Our target was an AraC family transcriptional regulator from Pseudomonas sp. v388, possibly just one domain of the protein. The site was a largely helical surface, with aromatic and aliphatic side chains lying beside charged ones.

Target sequence: MMNSITRPLSISQVAQGCSLSRSHFSRAFKKNTGYSPQDWFLHAKIERSKQLLESGMPITQVSLECGFADQSHFTRTFTRKTGQSPMAWRRAQIRD

Starting nanobody, numbered sequentially along its chain: QVQLQESGGGLVQAGGSLRLSCAASGRTYSIAGMGWFRQAPGKEREFVATVLWGIPGTVYADFVKGRFTLSRDNAKNMVYLQMNSLKPEDTAVYYCGAATFRNENPFGINPDYWGQGTQVTVSS

A model of the two together, with the target as the first chain:
Amino acid sequence: MMNSITRPLSISQVAQGCSLSRSHFSRAFKKNTGYSPQDWFLHAKIERSKQLLESGMPITQVSLECGFADQSHFTRTFTRKTGQSPMAWRRAQIRD
Amino acid sequence: QVQLQESGGGLVQAGGSLRLSCAASGRTYSIAGMGWFRQAPGKEREFVATVLWGIPGTVYADFVKGRFTLSRDNAKNMVYLQMNSLKPEDTAVYYCGAATFRNENPFGINPDYWGQGTQVTVSS
Repeated sequence: MMNSITRPLSISQVAQGCSLSRSHFSRAFKKNTGYSPQDWFLHAKIERSKQLLESGMPITQVSLECGFADQSHFTRTFTRKTGQSPMAWRRAQIRD
Repeated sequence: QVQLQESGGGLVQAGGSLRLSCAASGRTYSIAGMGWFRQAPGKEREFVATVLWGIPGTVYADFVKGRFTLSRDNAKNMVYLQMNSLKPEDTAVYYCGAATFRNENPFGINPDYWGQGTQVTVSS
């Protein structure tokens, strides 16, 4: 059972103290990083998946490690963001 | 399955500097972001700084005001917090936190893993 000293910070604890500022945080985050928080996370997942695909990790494992519900969701999202399926992208990177 | 180990804490005079380090080990490819938090006696743990994988830039809490600098060494899975112009109010236990790609909110606001903490004490 977590004690109060070591409890991790939560979204609700931050939002509780700054409810109107949650929208402000998202706008500030985008101004400073170029992404909304949600868009950043998706971008980061896709970029990490490219590295894991290059390393030879099985595509099912890549989808799991990058936080996708299953390989189908990963494939759709990856294809939408990159223009290629994960397998096609891997083949293009390995060819040389 | 990620382990975090902080180091670099200690006692320092006001105006002095310390450099904290956090080493990540285990399944480090799962890490989406790493950051620093602190907790003074009797206070809530508060965000200090975070670095996010996949984009440039670092997010700092307002109280930092340019006194702290977060940097990283991706090859070694390390993040560093350079703390300059330290004040007695900076006295706290400093924690490293890491969020994985499986985390729904990975900003370091709700990390999946915590280190054990390192004490920083700033004397007058």

All structures and binding effects here were computed, and none was tested at the bench.

At the outset, the binder's CDR1 paired R27 with target E65, while its Y29 hydrogen-bonded through the backbone to target R48 and rested against target L52, M57 and E65. In CDR2, binder L52, W53 and I55 gathered around target W40. CDR3 added P106 and F107 around that same tryptophan, with F101 and R102 reaching toward target L64 and C66. Each step mutated the best design so far, the reference, beginning with this one.

## Step 1: P106R/I109G

Let's talk about P106R/I109G, which was predicted to hurt binding badly. In CDR3, P106 had nestled against target W40 and F41, while I109 only grazed target I11 and V14. The variant had no reliable pose, so its contacts were unknown. Replacing proline and introducing glycine could both have loosened the loop, and arginine brought charge to a hydrophobic patch.

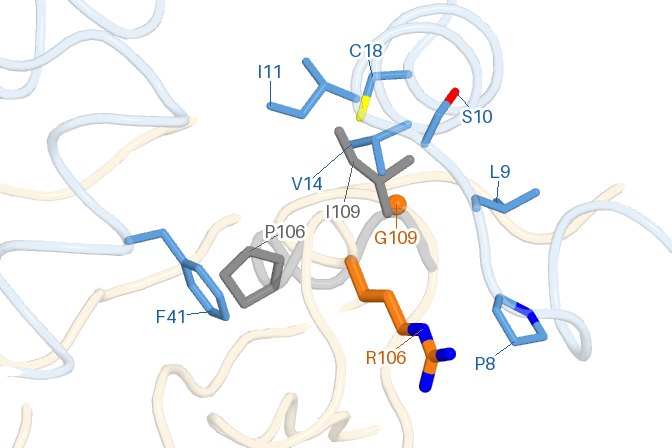
P106R/I109G with target residues including I11, V14 and F41; old side chains are gray, new ones orange and the target's blue. In every panel, a dashed line is a polar contact in that particular model; the discussion ignores those that don't recur across predictions.

## Step 2: R27D/I55D

With R27D/I55D, predicted target engagement fell far below the reference. Binder R27 had formed a salt bridge with target E65, and I55 had lain against target T33 and W40. No dependable pose emerged. One aspartate may have faced a like charge and the other a largely nonpolar surface, but their effects could not be separated.

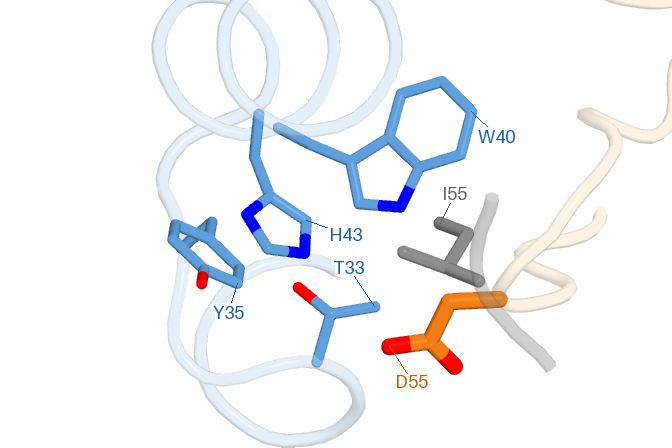
I55D with target T33, Y35, W40 and H43.

## Step 3: L52W/T100M

The bottom line on L52W/T100M was poorer predicted binding. The binder's L52, in CDR2, had leaned on target W40, and T100, in CDR3, had just brushed target F41. The variant could not be placed with confidence. Both replacements were larger, so crowding was a plausible cause.

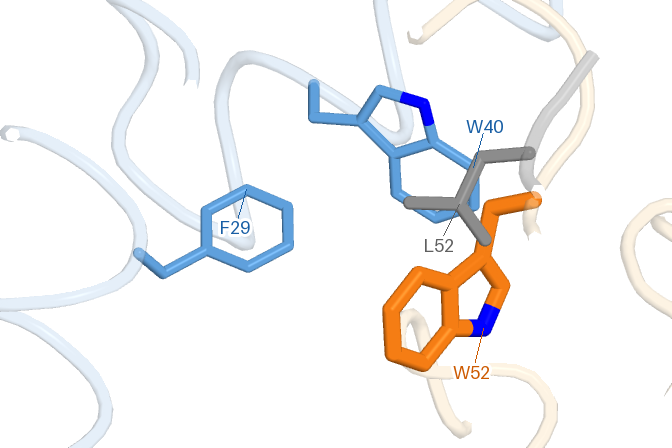
Binder L52W with target F29 and W40.

## Step 4: I55L/R102L

Next came I55L/R102L, and this binder was expected to bind much more weakly than the reference. I55 had contacted target T33 and W40, while R102 had touched target L64 and hydrogen-bonded to its backbone. The pose became uncertain. Leucine branches differently from isoleucine and may have fitted less well at binder position 55, though this pair alone could not establish that.

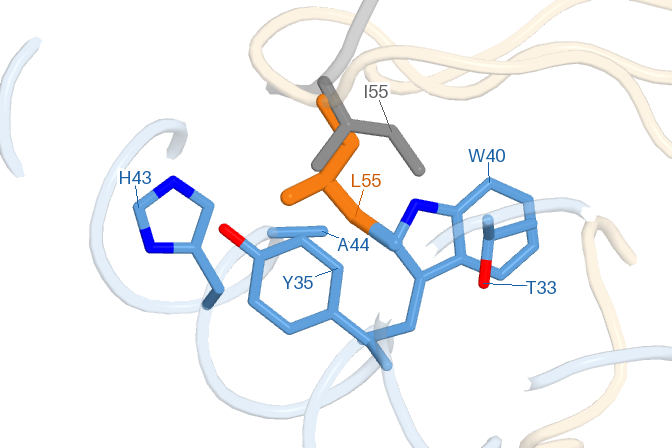
I55L with target T33, Y35, W40, H43 and A44.

## Step 5: S30F/F101L

For this binder, S30F/F101L greatly hindered predicted binding. S30, in CDR1, had sat at the fringe of target R48 and E65, whereas F101 had spread across target A44, K45, R48 and C66. No trustworthy pose remained. Leucine may have underfilled the space of that flat ring, or the added phenylalanine may have suited its charged neighbors poorly.

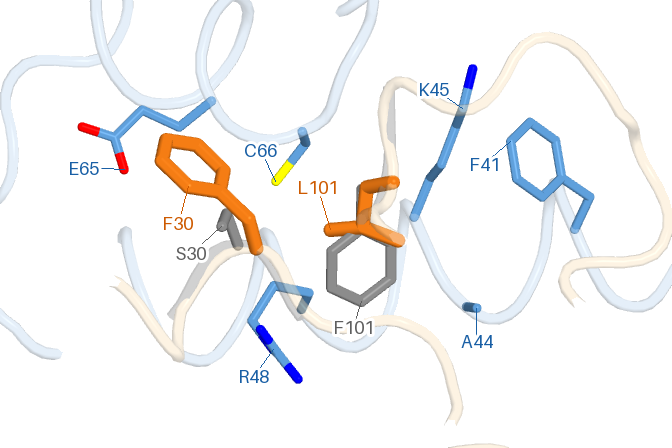
S30F/F101L with target F41, A44, K45, R48, E65 and C66.

## Step 6: S30P/F107I

Swapping in S30P/F107I left a far weaker binder in the prediction. S30 had made only marginal contact, but F107, in CDR3, had fitted against target F29, P37 and W40. The new arrangement was unresolved. Isoleucine removed an aromatic face from a ring-rich patch, and proline could have strained CDR1; either might have contributed.

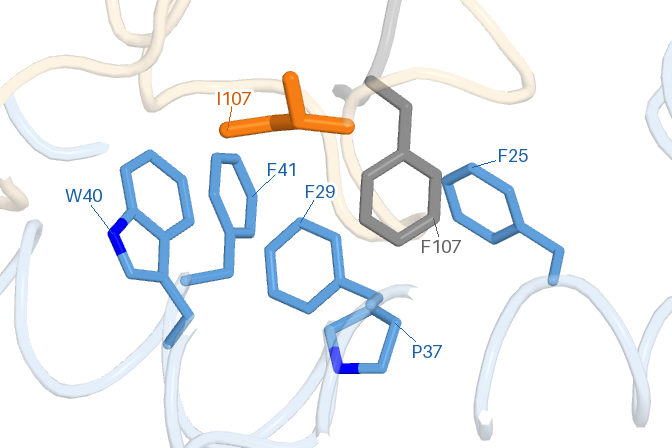
F107I with target F25, F29, P37, W40 and F41.

## Step 7: R27Y/P111Y

Let's turn to R27Y/P111Y, which hurt predicted binding. Tyrosine could not reproduce the salt bridge from binder R27 to target E65. P111 had no lasting target contact, though it may have helped shape CDR3. Without a reliable pose, neither mutation could be singled out.

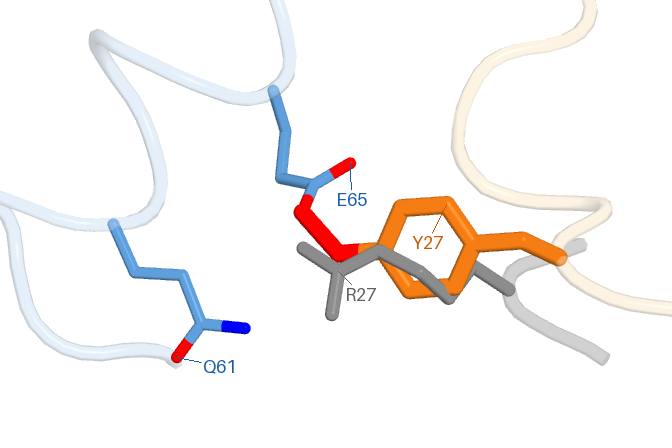
R27Y with target Q61 and E65.

## Step 8: N103D

The modeled effect of N103D was reduced target engagement. This CDR3 asparagine had only skimmed target F41, yet a similarly sized acid left no convincing pose. So little contact did not explain the loss; the charge perhaps disturbed the loop itself.

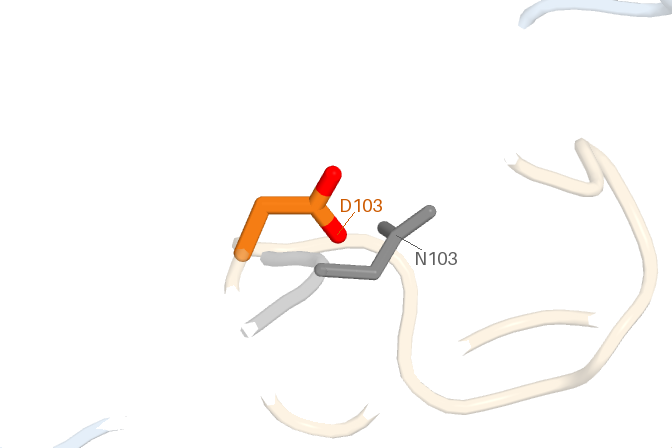
N103D laid onto the earlier design's pose, with no target residue near enough to draw.

## Step 9: F101Q/N103I

The bottom line on F101Q/N103I was much poorer predicted binding, with no settled pose. Polar glutamine replaced the ring that had covered target A44, K45, R48 and C66, and isoleucine replaced the asparagine near target F41. Both F101 replacements had now fared badly, consistent with a need for the ring, although each came with a second mutation. The starting design remained the reference.

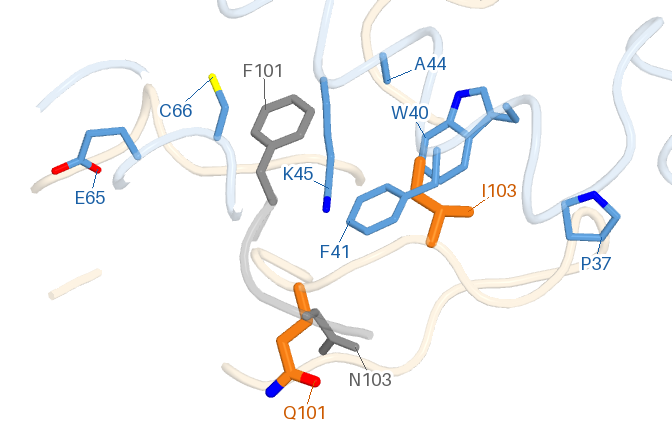
F101Q/N103I laid onto the earlier design's pose, with target residues including F41, A44, K45 and C66.

## Step 10: W53Y

Next came W53Y, and this binder was predicted to bind more strongly than the reference. The CDR2 tryptophan had made a backbone hydrogen bond to target W40 and lain along target A44, E47, R48 and Q51. In a shifted pose, tyrosine kept that bond and the A44 and R48 contacts, and now hydrogen-bonded to Q51. A smaller ring with a polar tip apparently suited this partly polar helix face. This became the reference.

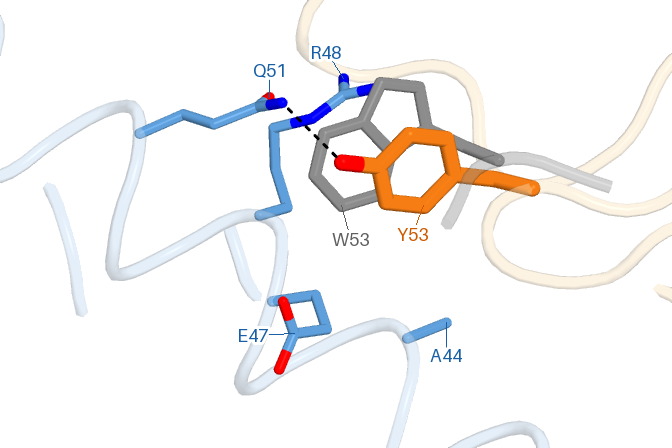
W53Y with target A44, E47, R48 and Q51.

## Step 11: R102K

For this binder, R102K was roughly neutral for predicted binding. In the new reference, R102 had a hydrogen bond to the backbone of target L64 and a salt bridge with target E65. The pose moved, and lysine merely brushed target L64 and G67. Those attractive-looking bonds therefore seemed dispensable. The reference kept its arginine.

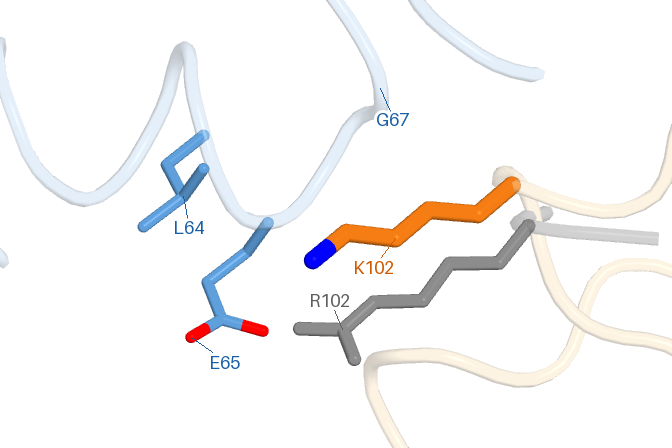
R102K with target L64, E65 and G67.

## Step 12: S30R/G57A

Swapping in S30R/G57A gave a stronger binder in the model. Where serine had hardly reached target R48 and E65, R30 formed a salt bridge with E65. In CDR2, A57 met target T33, whereas glycine had made no steady contact. The pose shifted, costing the binder its R27 bridge to E65 and its Y53 hydrogen bond to Q51. A relocated charge pair and an extra methyl contact may each have helped, and both mutations were carried forward.

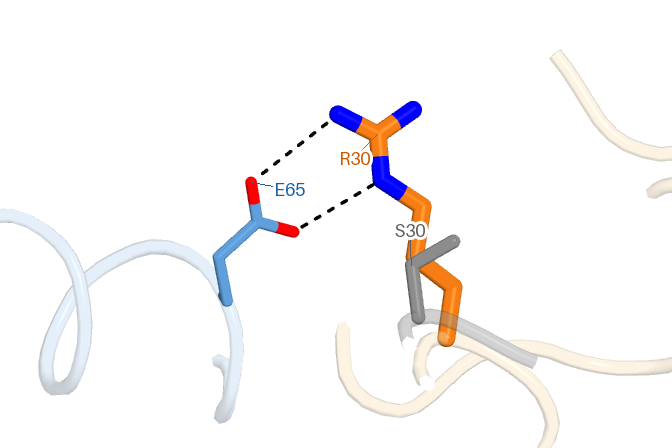
S30R with target E65.

## Step 13: G33A/I109D

Let's talk about G33A/I109D, which helped predicted binding. Binder position 33, in CDR1, made no steady target contact before or after. I109 had by now been resting on target I11, while D109 only grazed target S12 and A15. Elsewhere, binder R30 settled more closely against target E65. These contacts did not readily explain the gain, though alanine might have steadied the binder's own structure. The pair joined the reference.

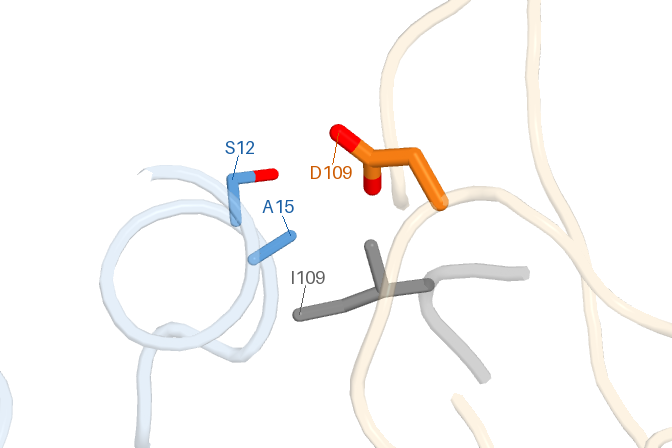
I109D with target S12 and A15, the old binder laid onto the new pose.

## Step 14: Y29S/D109Y

With Y29S/D109Y, predicted engagement dropped relative to the reference. Serine kept the backbone hydrogen bond to target R48 but lost the tyrosine's packing against target R48, L52, M57 and E65. Y109 found no steady contact. As the pose shifted, binder R27 regained target E65 and V59 met target F29, while P106 lost target W40. The missing ring was a plausible cause, though not an isolated one, and the reference stood.

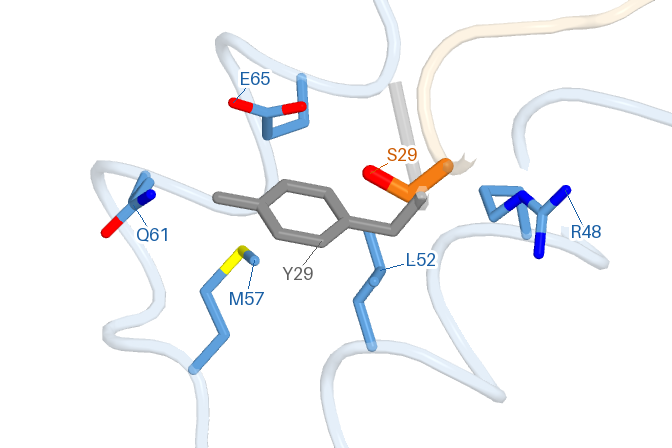
Binder Y29S with target R48, L52, M57, Q61 and E65.

## Step 15: L52R

The bottom line on L52R was far poorer predicted binding. The binder's leucine had lain against target F29 and W40, and arginine still touched both. However, the pose moved and binder Y29 lost its packing against target R48. A long, charged side chain probably fitted badly between these aromatics. Together with the earlier tryptophan variant, this suggested a preference for something compact and nonpolar.

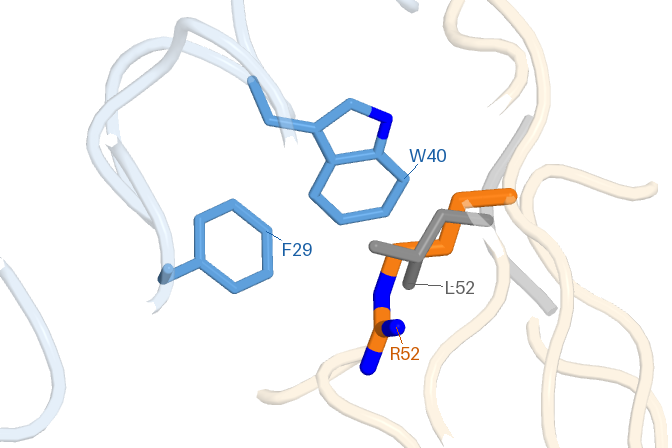
Binder L52R with target F29 and W40.

## Step 16: A32Y/G108W

Next came A32Y/G108W, and this binder was expected to bind far more weakly than the reference. A32, in CDR1, had lightly touched target W40 and F41, and G108, in CDR3, had done the same with target I11 and A15. No credible pose survived. Light contact need not mean spare room: either large ring could have collided with the target or distorted its own loop.

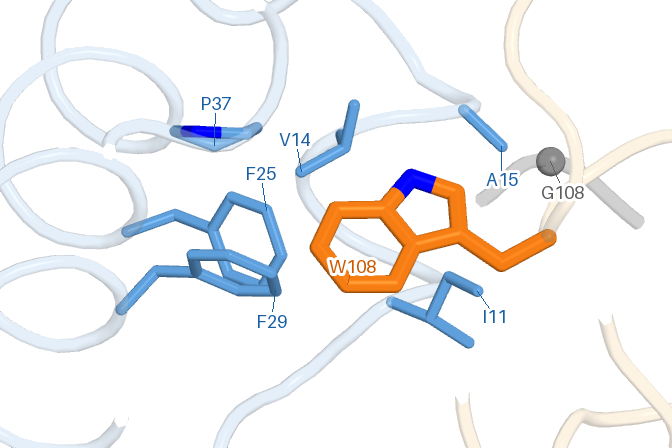
G108W laid onto the earlier design's pose, with target I11, V14, A15, F25, F29 and P37.

## Step 17: R102L

For this binder, R102L left predicted binding about the same. R102 now only skirted target L64, E65 and G67, and leucine did likewise, although binder R30 lost some packing against E65. The position seemed tolerant, which pointed toward I55L as the trouble in step 4, albeit in a different background. The reference was retained.

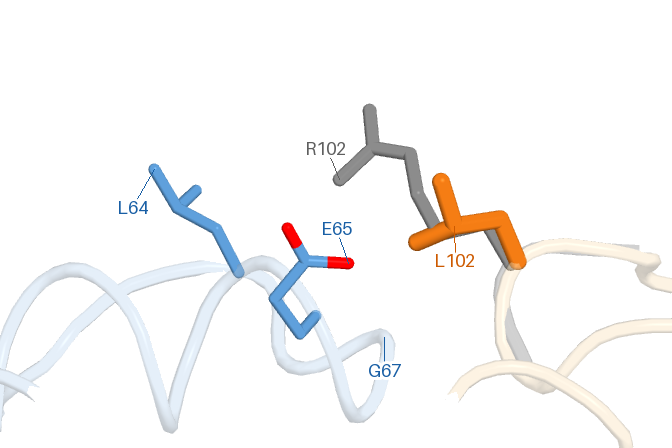
R102L with target L64, E65 and G67.

## What this target wants

The best design came from step 13 and carried S30R/G33A/W53Y/G57A/I109D. It was predicted to bind far better than the start, with a confidently modeled interface.

Final sequence: QVQLQESGGGLVQAGGSLRLSCAASGRTYRIAAMGWFRQAPGKEREFVATVLYGIPATVYADFVKGRFTLSRDNAKNMVYLQMNSLKPEDTAVYYCGAATFRNENPFGDNPDYWGQGTQVTVSS

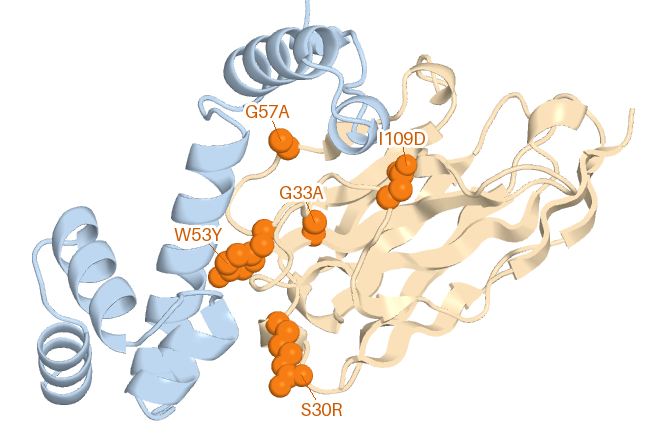
The final complex, with the target pale blue, the binder pale orange and side chains that differ from the start as orange spheres.

The predictions favored a close, hydrophobic fit around target W40, supplied by binder L52, I55, P106 and F107, the last also reaching target I11, V14, F29 and P37. They favored aromatic rings around target R48: binder Y29 extending toward target L52 and M57, F101 toward target K45 and C66, and tyrosine rather than tryptophan at binder position 53. Much of the support for the retained residues came from paired mutations, so individual roles remained inferences.

At the edges, the best model paired binder R30 with target E65 and set the small A57 against target T33. Backbone hydrogen bonds linked binder Y29, Y53, G54 and framework Y60 to target R48, W40, H43 and L9, respectively, with binder V59 also resting on L9. Binder position 102 tolerated lysine or leucine.

The predictions disfavored charge or extra bulk at binder position 52 and an acid at 103. Less directly, they argued against replacing I55 or P106, removing the rings at binder positions 29, 101 and 107, or placing large aromatics at 32 and 108 together.